Designing a nanobody against YhbY

How can one binder satisfy both greasy side chains and a border of charges? YhbY, a ribosome assembly RNA-binding protein from a Bacillota bacterium, presents a partly nonpolar helix face beside arginines, acids and exposed backbone. All structures and binding changes here come from computation, not measurement.

Target: MLSSKARSYLRMMGNELEPVVYIGREGVSEAIISQADGVLETRELVKVRLLPDKGLTARAIAEILAGATGADIVQVVGNNFLLFRASVKKPRIELPAD

Starting nanobody: QVQLVESGGGLVQAGGSLRLSCAASGFTVSDFSPWWYRQAPGKEREWVAAITLEPDVTWYADSVKGRFTISRDNAKNTVYLQMNSLKPEDTAVYYCNVNRNTEDEPRINYWGQGTQVTVSA

Co-folded model of the target and the binder:
């Protein structure tokens, strides 16, 4: 789906983003999934922050949230991760051609 | 040839149990993250259960937590969903999926054709 070039482009864009979804000790709830789904549709590239907690890793949470929302994992760094899902109705991010 | 084939669906009374199987061929299931999704009539497909890649963690949607169990048997190259205490709202087509969704690789998804589960009141 995402090429290597597109992933690099999205990571560069992501450096400027602030987290808009925060995941706490309850992990990936229905409310979090609904929130993430909404912001993915409006923004396409979304930074998520995992608040520190025992037994939860950013990589596992990113897998779960990405699978629940149909997103690609673009980056996992520390307790932050980037998700990307192109809007079907109104794409906003133009990815570089391969 | 890559293939996932679900089986074990059917009609069951509320409170009953079913075990879904998803047989994989053409690839090794342990190299992927197994997922179960479901789609009820008139609704969007929703996530039900998963085993993540790294770390290997099971996770469940709130609606099935405590009632459903995902597992796999690597010797049989098969993924399972044990469904207990079934409710009419669990009625759906259940889809097996395996995927790899990592930051360094193109995402890979393989889907089964689905198996119908119907829970009567």
């Amino acid at each position: 789906m995402l090429s290597s070039k597109a992933r690099s482009y999205l990571r560069m864009m992501g450096n400027e983003l602030e987290p808009v979804v925060y995941i706490g000790r309850e992990g990936v709830s229905e409310a979090i999934i609904s929130q993430a789904d909404g912001v993915l549709e409006t923004r396409e590239l979304v930074k998520v922050r995992l608040l520190p907690d025992k037994g939860l890793t950013a990589r596992a949470i990113a897998e779960i949230l990405a699978g629940a929302t149909g997103a690609d994992i673009v980056q996992v760094v520390g307790n932050n991760f980037l998700l990307f899902r192109a809007s079907v109705k109104k794409p906003r991010i133009e990815l570089p051609a391969d | 040839q890559v293939q996932l084939v679900e089986s074990g669906g059917g009609l069951v009374q509320a409170g009953g149990s079913l075990r879904l199987s998803c047989a994989a061929s053409g690839f090794t299931v342990s190299d992927f993250s197994p997922w179960w999704y479901r789609q009820a009539p008139g609704k969007e497909r929703e996530w039900v259960a998963a085993i993540t890649l790294e770390p290997d963690v099971t996770w469940y949607a709130d609606s099935v937590k405590g009632r459903f169990t995902i597992s796999r048997d690597n010797a049989k190259n098969t993924v399972y969903l044990q469904m207990n205490s079934l409710k009419p709202e669990d009625t759906a087509v259940y889809y097996c999926n395996v995927n790899r969704n990592t930051e360094d690789e193109p995402r890979i998804n393989y889907w089964g054709q689905g198996t119908q589960v119907t829970v009567s009141a």

Numbering is sequential along each chain. At the start, binder Trp35, Trp47 and Trp59 surround target Ile64, the CDR2 loop meets target Glu63, and CDR3 reaches target Arg7, Arg11 and Arg59. Each variant is built on the best design so far, the reference, and compared with it.

Where does Glu54→Asp with Glu103→Asp belong: stronger binder, weaker binder or no change? Prediction: essentially no change, so the reference stays. Both acids shorten by one carbon. In CDR2, residue 54 loses its backbone hydrogen bond to target Glu63, while in CDR3, Asp103 still reaches target Arg59 for a salt bridge.

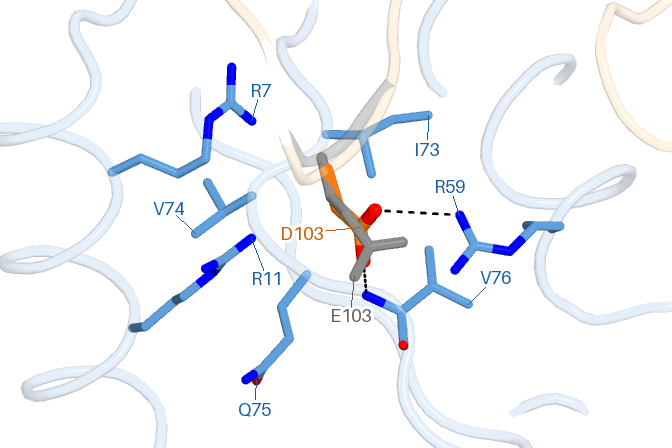
Glu103→Asp near target Arg11, Arg59 and Val76, with the old side chain gray, the new one orange and target residues blue. Only one of the repeated predictions is pictured each time, with dashes for its possible hydrogen bonds; the text goes by what most predictions agree on, which may be fewer bonds.

In what direction, if any, do Glu105→Asp and Pro106→Trp move binding? Prediction: downward. In CDR3, residue 105 keeps its backbone bond to target Arg7, and tryptophan lies against target Met1, Leu2 and Ser3, a stretch proline only grazes. Binder Arg107, however, loses a hydrogen bond to target Ala71, so the bulk may displace the loop.

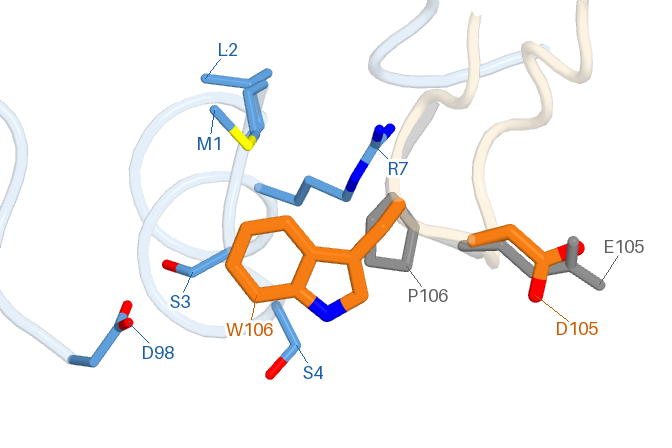
Pro106→Trp and Glu105→Asp near target Met1, Leu2, Ser3 and Arg7.

What would you expect from Pro55→Leu with Glu103→Asp? Prediction: probably stronger binding, and this becomes the reference. Leu55 gives up proline's packing against target Thr57 and Ala60, but its CDR2 neighbours Leu53 and Glu54 settle against target Glu63 and Ala60. Asp103 preserves the glutamate's contacts. Removing proline may let CDR2 relax, though neither swap is tested alone.

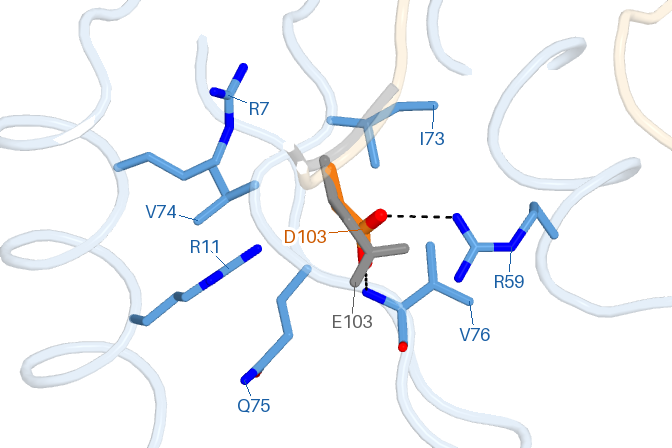
Glu103→Asp among target Arg11, Arg59, Gln75 and Val76.

After Glu54→Trp and Asp103→Met, how well does the nanobody bind? Prediction: far less well. Trp54 makes the same contacts as the glutamate. Met103 still rests against target Gln75 and Val76, but loses the salt bridge to Arg59 and the hydrogen bond to Val76's backbone. Packing apparently cannot replace those polar interactions, although the tryptophan may share the blame.

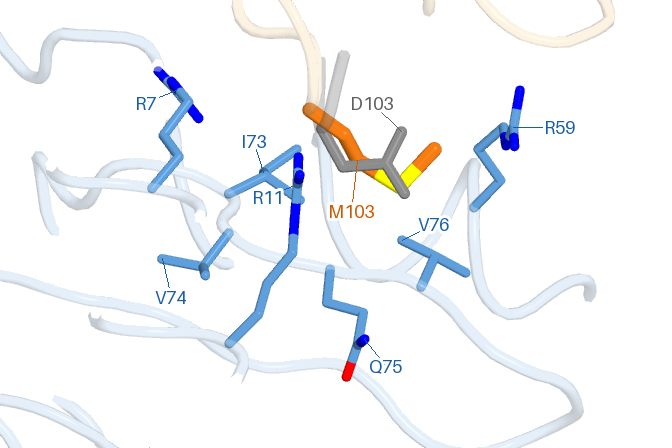
Asp103→Met among target Arg7, Arg11, Arg59 and Val76.

Should Glu54→Leu, Asp103→Asn and Arg107→Tyr go into affinity maturation? Prediction: no; they seem to undermine binding severely. In the reference, binder Asp103 pairs with target Arg59 and binder Arg107 with target Asp72, while Glu54 lies against that same target arginine. Erasing all three charges is a plausible cause, but the variant has no reliable modelled placement to inspect.

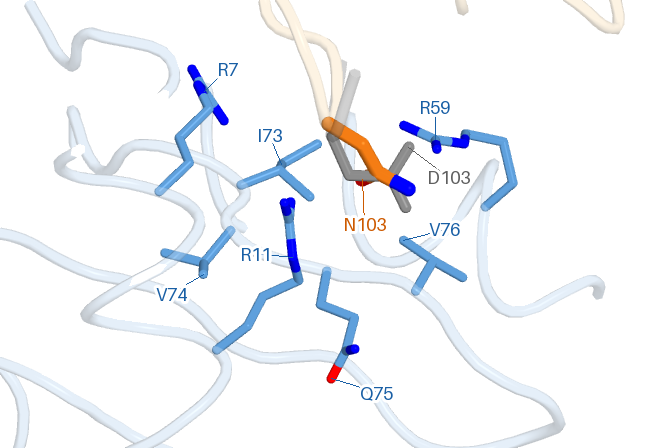
Asp103→Asn with target Arg11, Arg59 and Val76.

Are Glu54→Ile and Trp59→Phe a case of stronger, weaker or unchanged binding? Prediction: weaker. Ile54 keeps the backbone bond to target Glu63 but stops packing against Arg59 and Ala60. The smaller ring at binder 59 holds target Val28 and Ile64 yet loses Leu56. Both swaps thin the CDR2 contact, which probably explains the decline.

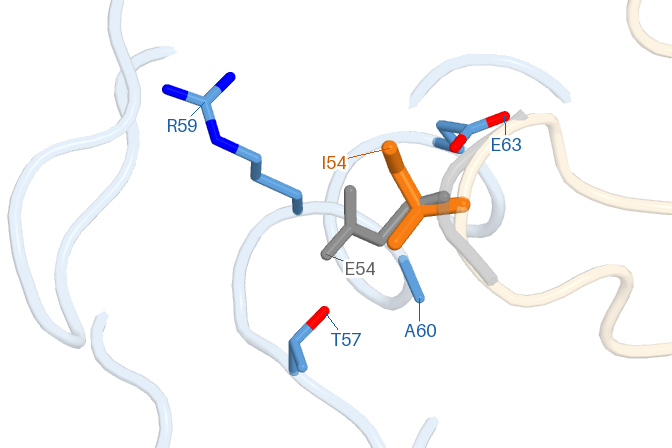
Glu54→Ile beside target Thr57, Arg59, Ala60 and Glu63.

Which way, if any, does binding move with Ser33→Thr, Leu55→Tyr and Thr102→Gln? Prediction: downward. Thr33 in CDR1 gains a hydrogen bond to target Glu63, and Tyr55 leans on target Thr57. Against that, residue 102 loses its backbone bond to target Arg7, and binder Leu53, Glu54 and Asp103 each shed some packing. These losses seem to outweigh the gains.

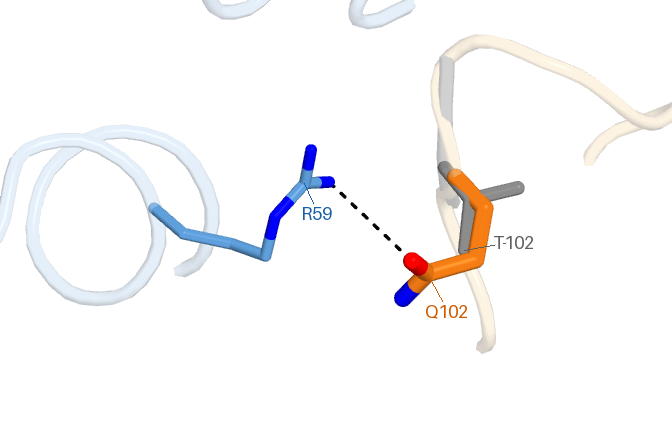
Thr102→Gln with target Arg59.

What should we expect of Thr52→Val with Asn109→Gln? Prediction: roughly unchanged binding, and neither swap is kept. Valine resembles threonine in shape and sits against the same target residues, Glu63 and Ile64, suggesting that the hydroxyl is dispensable. Binder residue 109 makes no lasting contact in either form.

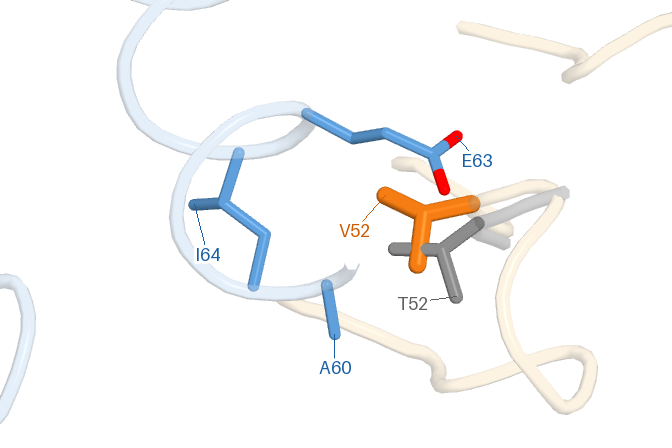
Thr52→Val beside target Ala60, Glu63 and Ile64.

How well does a variant with Thr52→Lys, Thr102→Ser and Asp104→Tyr bind? Prediction: much less well than the reference. No dependable complex emerges, so we reason from the old contacts. Binder Thr102 bonds through its backbone and Asp104 only brushes target Arg11, whereas Thr52 sits against the target helix. A long, charged lysine may not fit there.

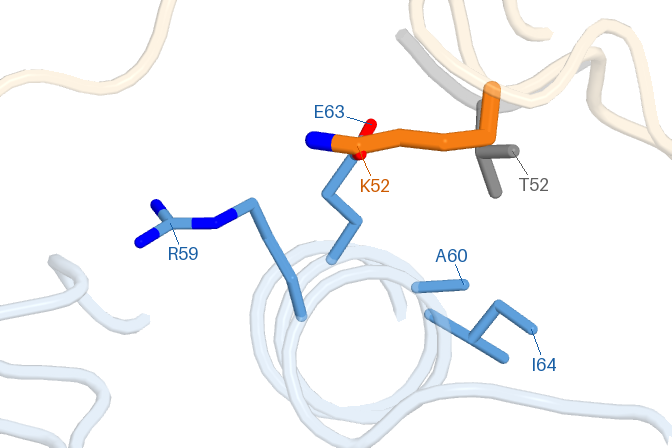
Thr52→Lys, laid onto the reference pose, with target Arg59, Ala60, Glu63 and Ile64.

Do Trp59→Leu and Asn101→Ile deserve a place in affinity maturation? Prediction: no; binding seems to suffer badly. In the reference, Trp59 covers target Val28, Leu56 and Ile64, and Asn101 in CDR3 hydrogen-bonds to the backbone of target Ala71 and Ile73. Leucine offers less surface, and isoleucine's side chain cannot make those bonds. Either could matter, but the variant's placement is too uncertain to tell.

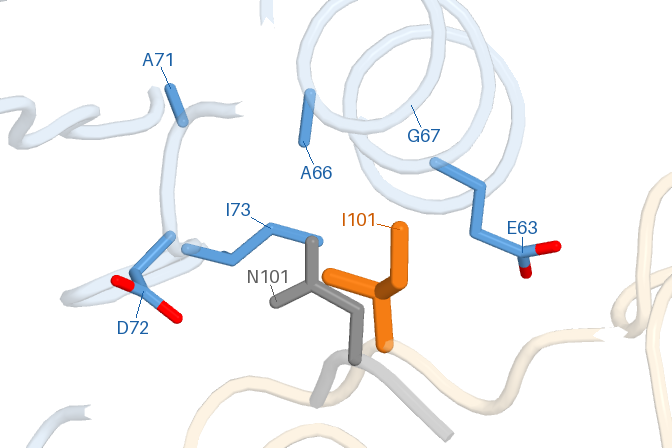
Asn101→Ile with target Ala71, Asp72 and Ile73.

Which bin takes Ser33→Thr with Glu105→Gly: stronger, weaker or no change? Prediction: stronger, and both swaps enter the reference. Thr33 hydrogen-bonds to target Glu63, which serine scarcely reaches. Gly105 keeps the bond to target Arg7, since that needs only backbone. Binder Trp35 and Trp47 gain contacts with target Ala68, though binder Tyr37 loses its bond to target Gly67. Thr33 also appears in an earlier, weaker variant, so the accompanying swaps evidently matter.

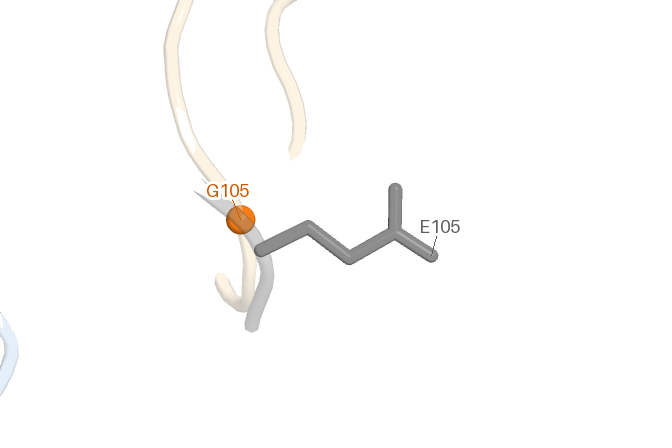
Glu105→Gly, with no target residue close enough to draw.

Where, if anywhere, do Pro106→Trp and Arg107→His push binding? Prediction: steeply downward. The reference rests Pro106 on target Met1 and bonds Arg107 to the backbone of target Gly70. The variant cannot be placed with confidence. Histidine is shorter and mostly neutral, and losing proline may reshape the loop; both variants carrying Trp106 fare poorly.

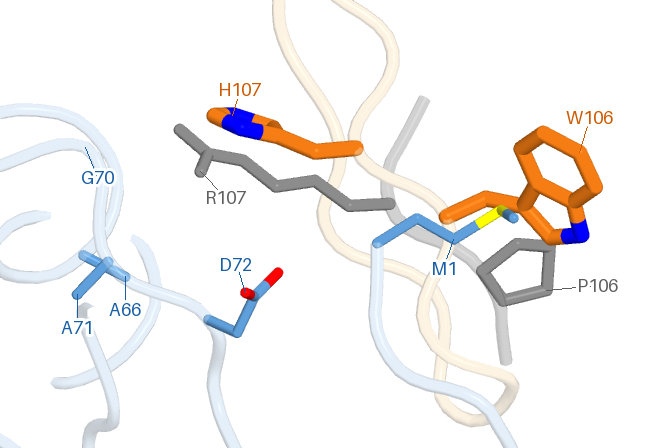
Arg107→His and Pro106→Trp with target Met1, Gly70, Ala71 and Asp72.

What would you expect on applying Thr33→Ile and Trp59→Phe? Prediction: much weaker binding, most likely. The new isoleucine touches target Glu63 but has no hydroxyl to bond with it. Phenylalanine keeps nonpolar contacts, trading target Ile33 for Ile61, but lacks the ring NH that tryptophan now donates to the backbone of target Val28. Losing both hydrogen bonds plausibly contributes.

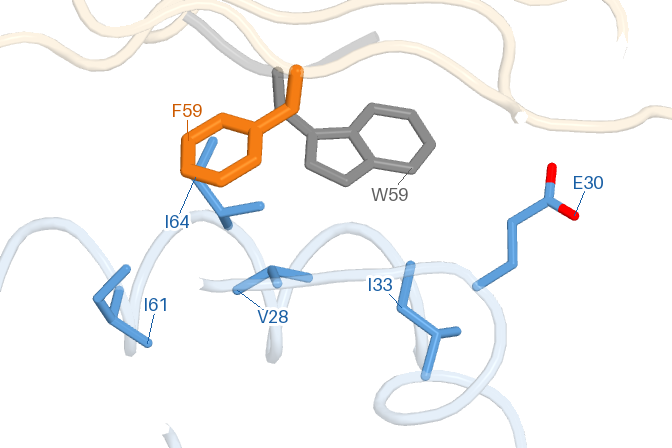
Trp59→Phe among target Val28, Ile33, Ile61 and Ile64.

After Thr52→Ile and Trp59→Arg, how does binding compare? Prediction: probably far poorer. Without a trustworthy complex, the new contacts are unknown. Isoleucine may crowd target Ala60, Glu63 and Ile64 where threonine fits, and arginine would bring a charge into tryptophan's nonpolar patch of target Val28, Ile33 and Ile64.

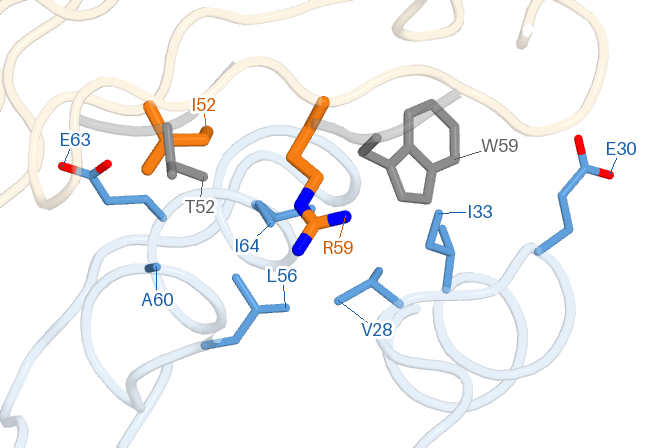
Thr52→Ile and Trp59→Arg with target Val28, Ile33, Ala60, Glu63 and Ile64.

Should affinity maturation include Leu55→Arg, Gly105→Glu and Ile108→Glu? Prediction: optional; binding seems unaffected, and the reference stands. Arg55 reaches further than leucine, lying against target Thr57 and bonding to the backbone of target Lys54, without evident net benefit. Binder residue 105 keeps its backbone bond to target Arg7, and residue 108 has no steady contact before or after.

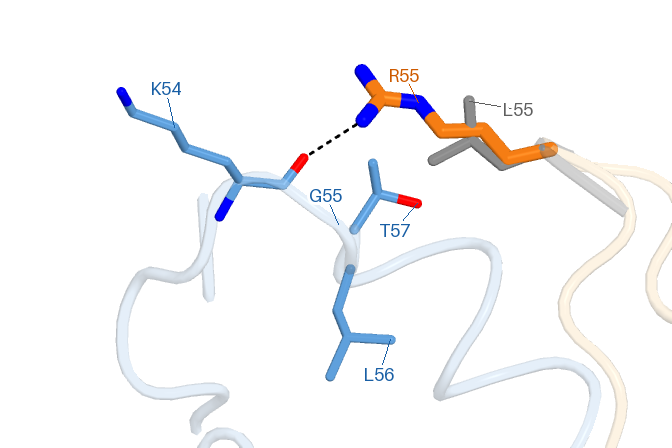
Leu55→Arg beside target Lys54, Gly55, Leu56 and Thr57.

How would you sort Glu54→Asp, Leu55→Arg and Asn99→Asp together: stronger, weaker or no change? Prediction: stronger, making this the reference. Asp54 retains hydrogen bonds to target Thr57 and Glu63, and Arg55 rests on Thr57, which leucine only skims. Residue 99 in CDR3, previously without steady contact, just brushes target Gly67, while binder Asp103 regains packing against target Val76. These small shifts do not clearly explain the gain, and no single swap can claim it.

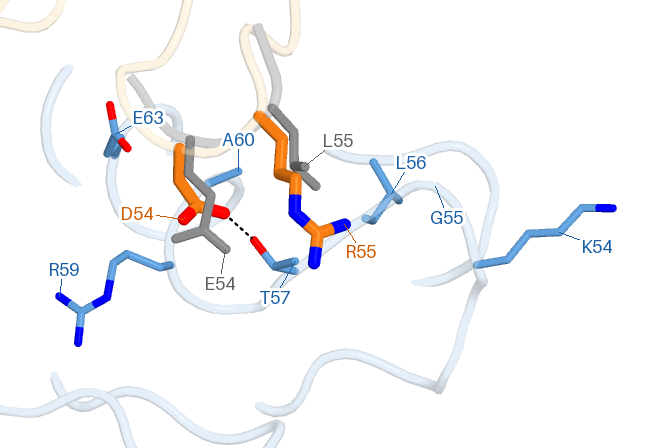
Glu54→Asp and Leu55→Arg beside target Thr57, Arg59, Ala60 and Glu63.

This variant is the best overall, predicted to bind far better than the start through a confidently modelled interface. It carries Ser33→Thr, Glu54→Asp, Pro55→Arg, Asn99→Asp, Glu103→Asp and Glu105→Gly.

Final nanobody: QVQLVESGGGLVQAGGSLRLSCAASGFTVSDFTPWWYRQAPGKEREWVAAITLDRDVTWYADSVKGRFTISRDNAKNTVYLQMNSLKPEDTAVYYCNVDRNTDDGPRINYWGQGTQVTVSA

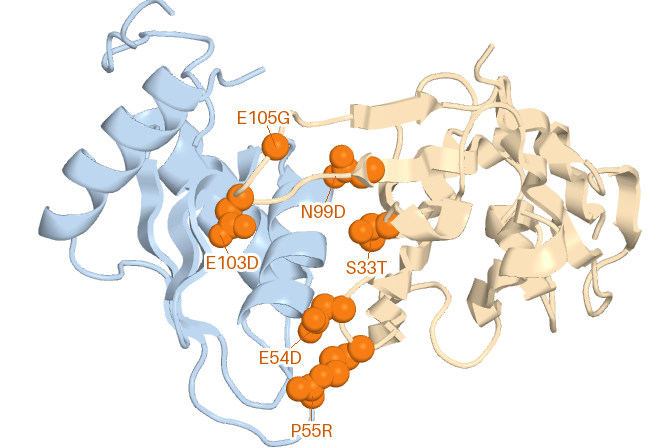
The final complex, with the target pale blue, the binder pale orange and side chains that differ from the start as orange spheres.

What, then, does YhbY want? The predictions favor tryptophans at binder 35, 47 and 59 over the nonpolar face formed by target Val28, Ile33, Ile64 and Ala68. Beside target Glu63, they favor a hydrogen-bonding threonine at binder 33, a compact threonine or valine at 52 and an acid at 54. In CDR3 they favor Asn101 bonding to target backbone, Thr102 with its backbone bond to target Arg7, an acid at 103 facing target Arg59, and Arg107 near target Asp72. Binder positions 55 and 105 appear more forgiving.

Because the swaps come in groups, the warnings are inferences: the predictions disfavor replacing binder Trp59, adding bulk at 52 or 106, making 54 or 101 nonpolar, and removing the charge at 103 or 107.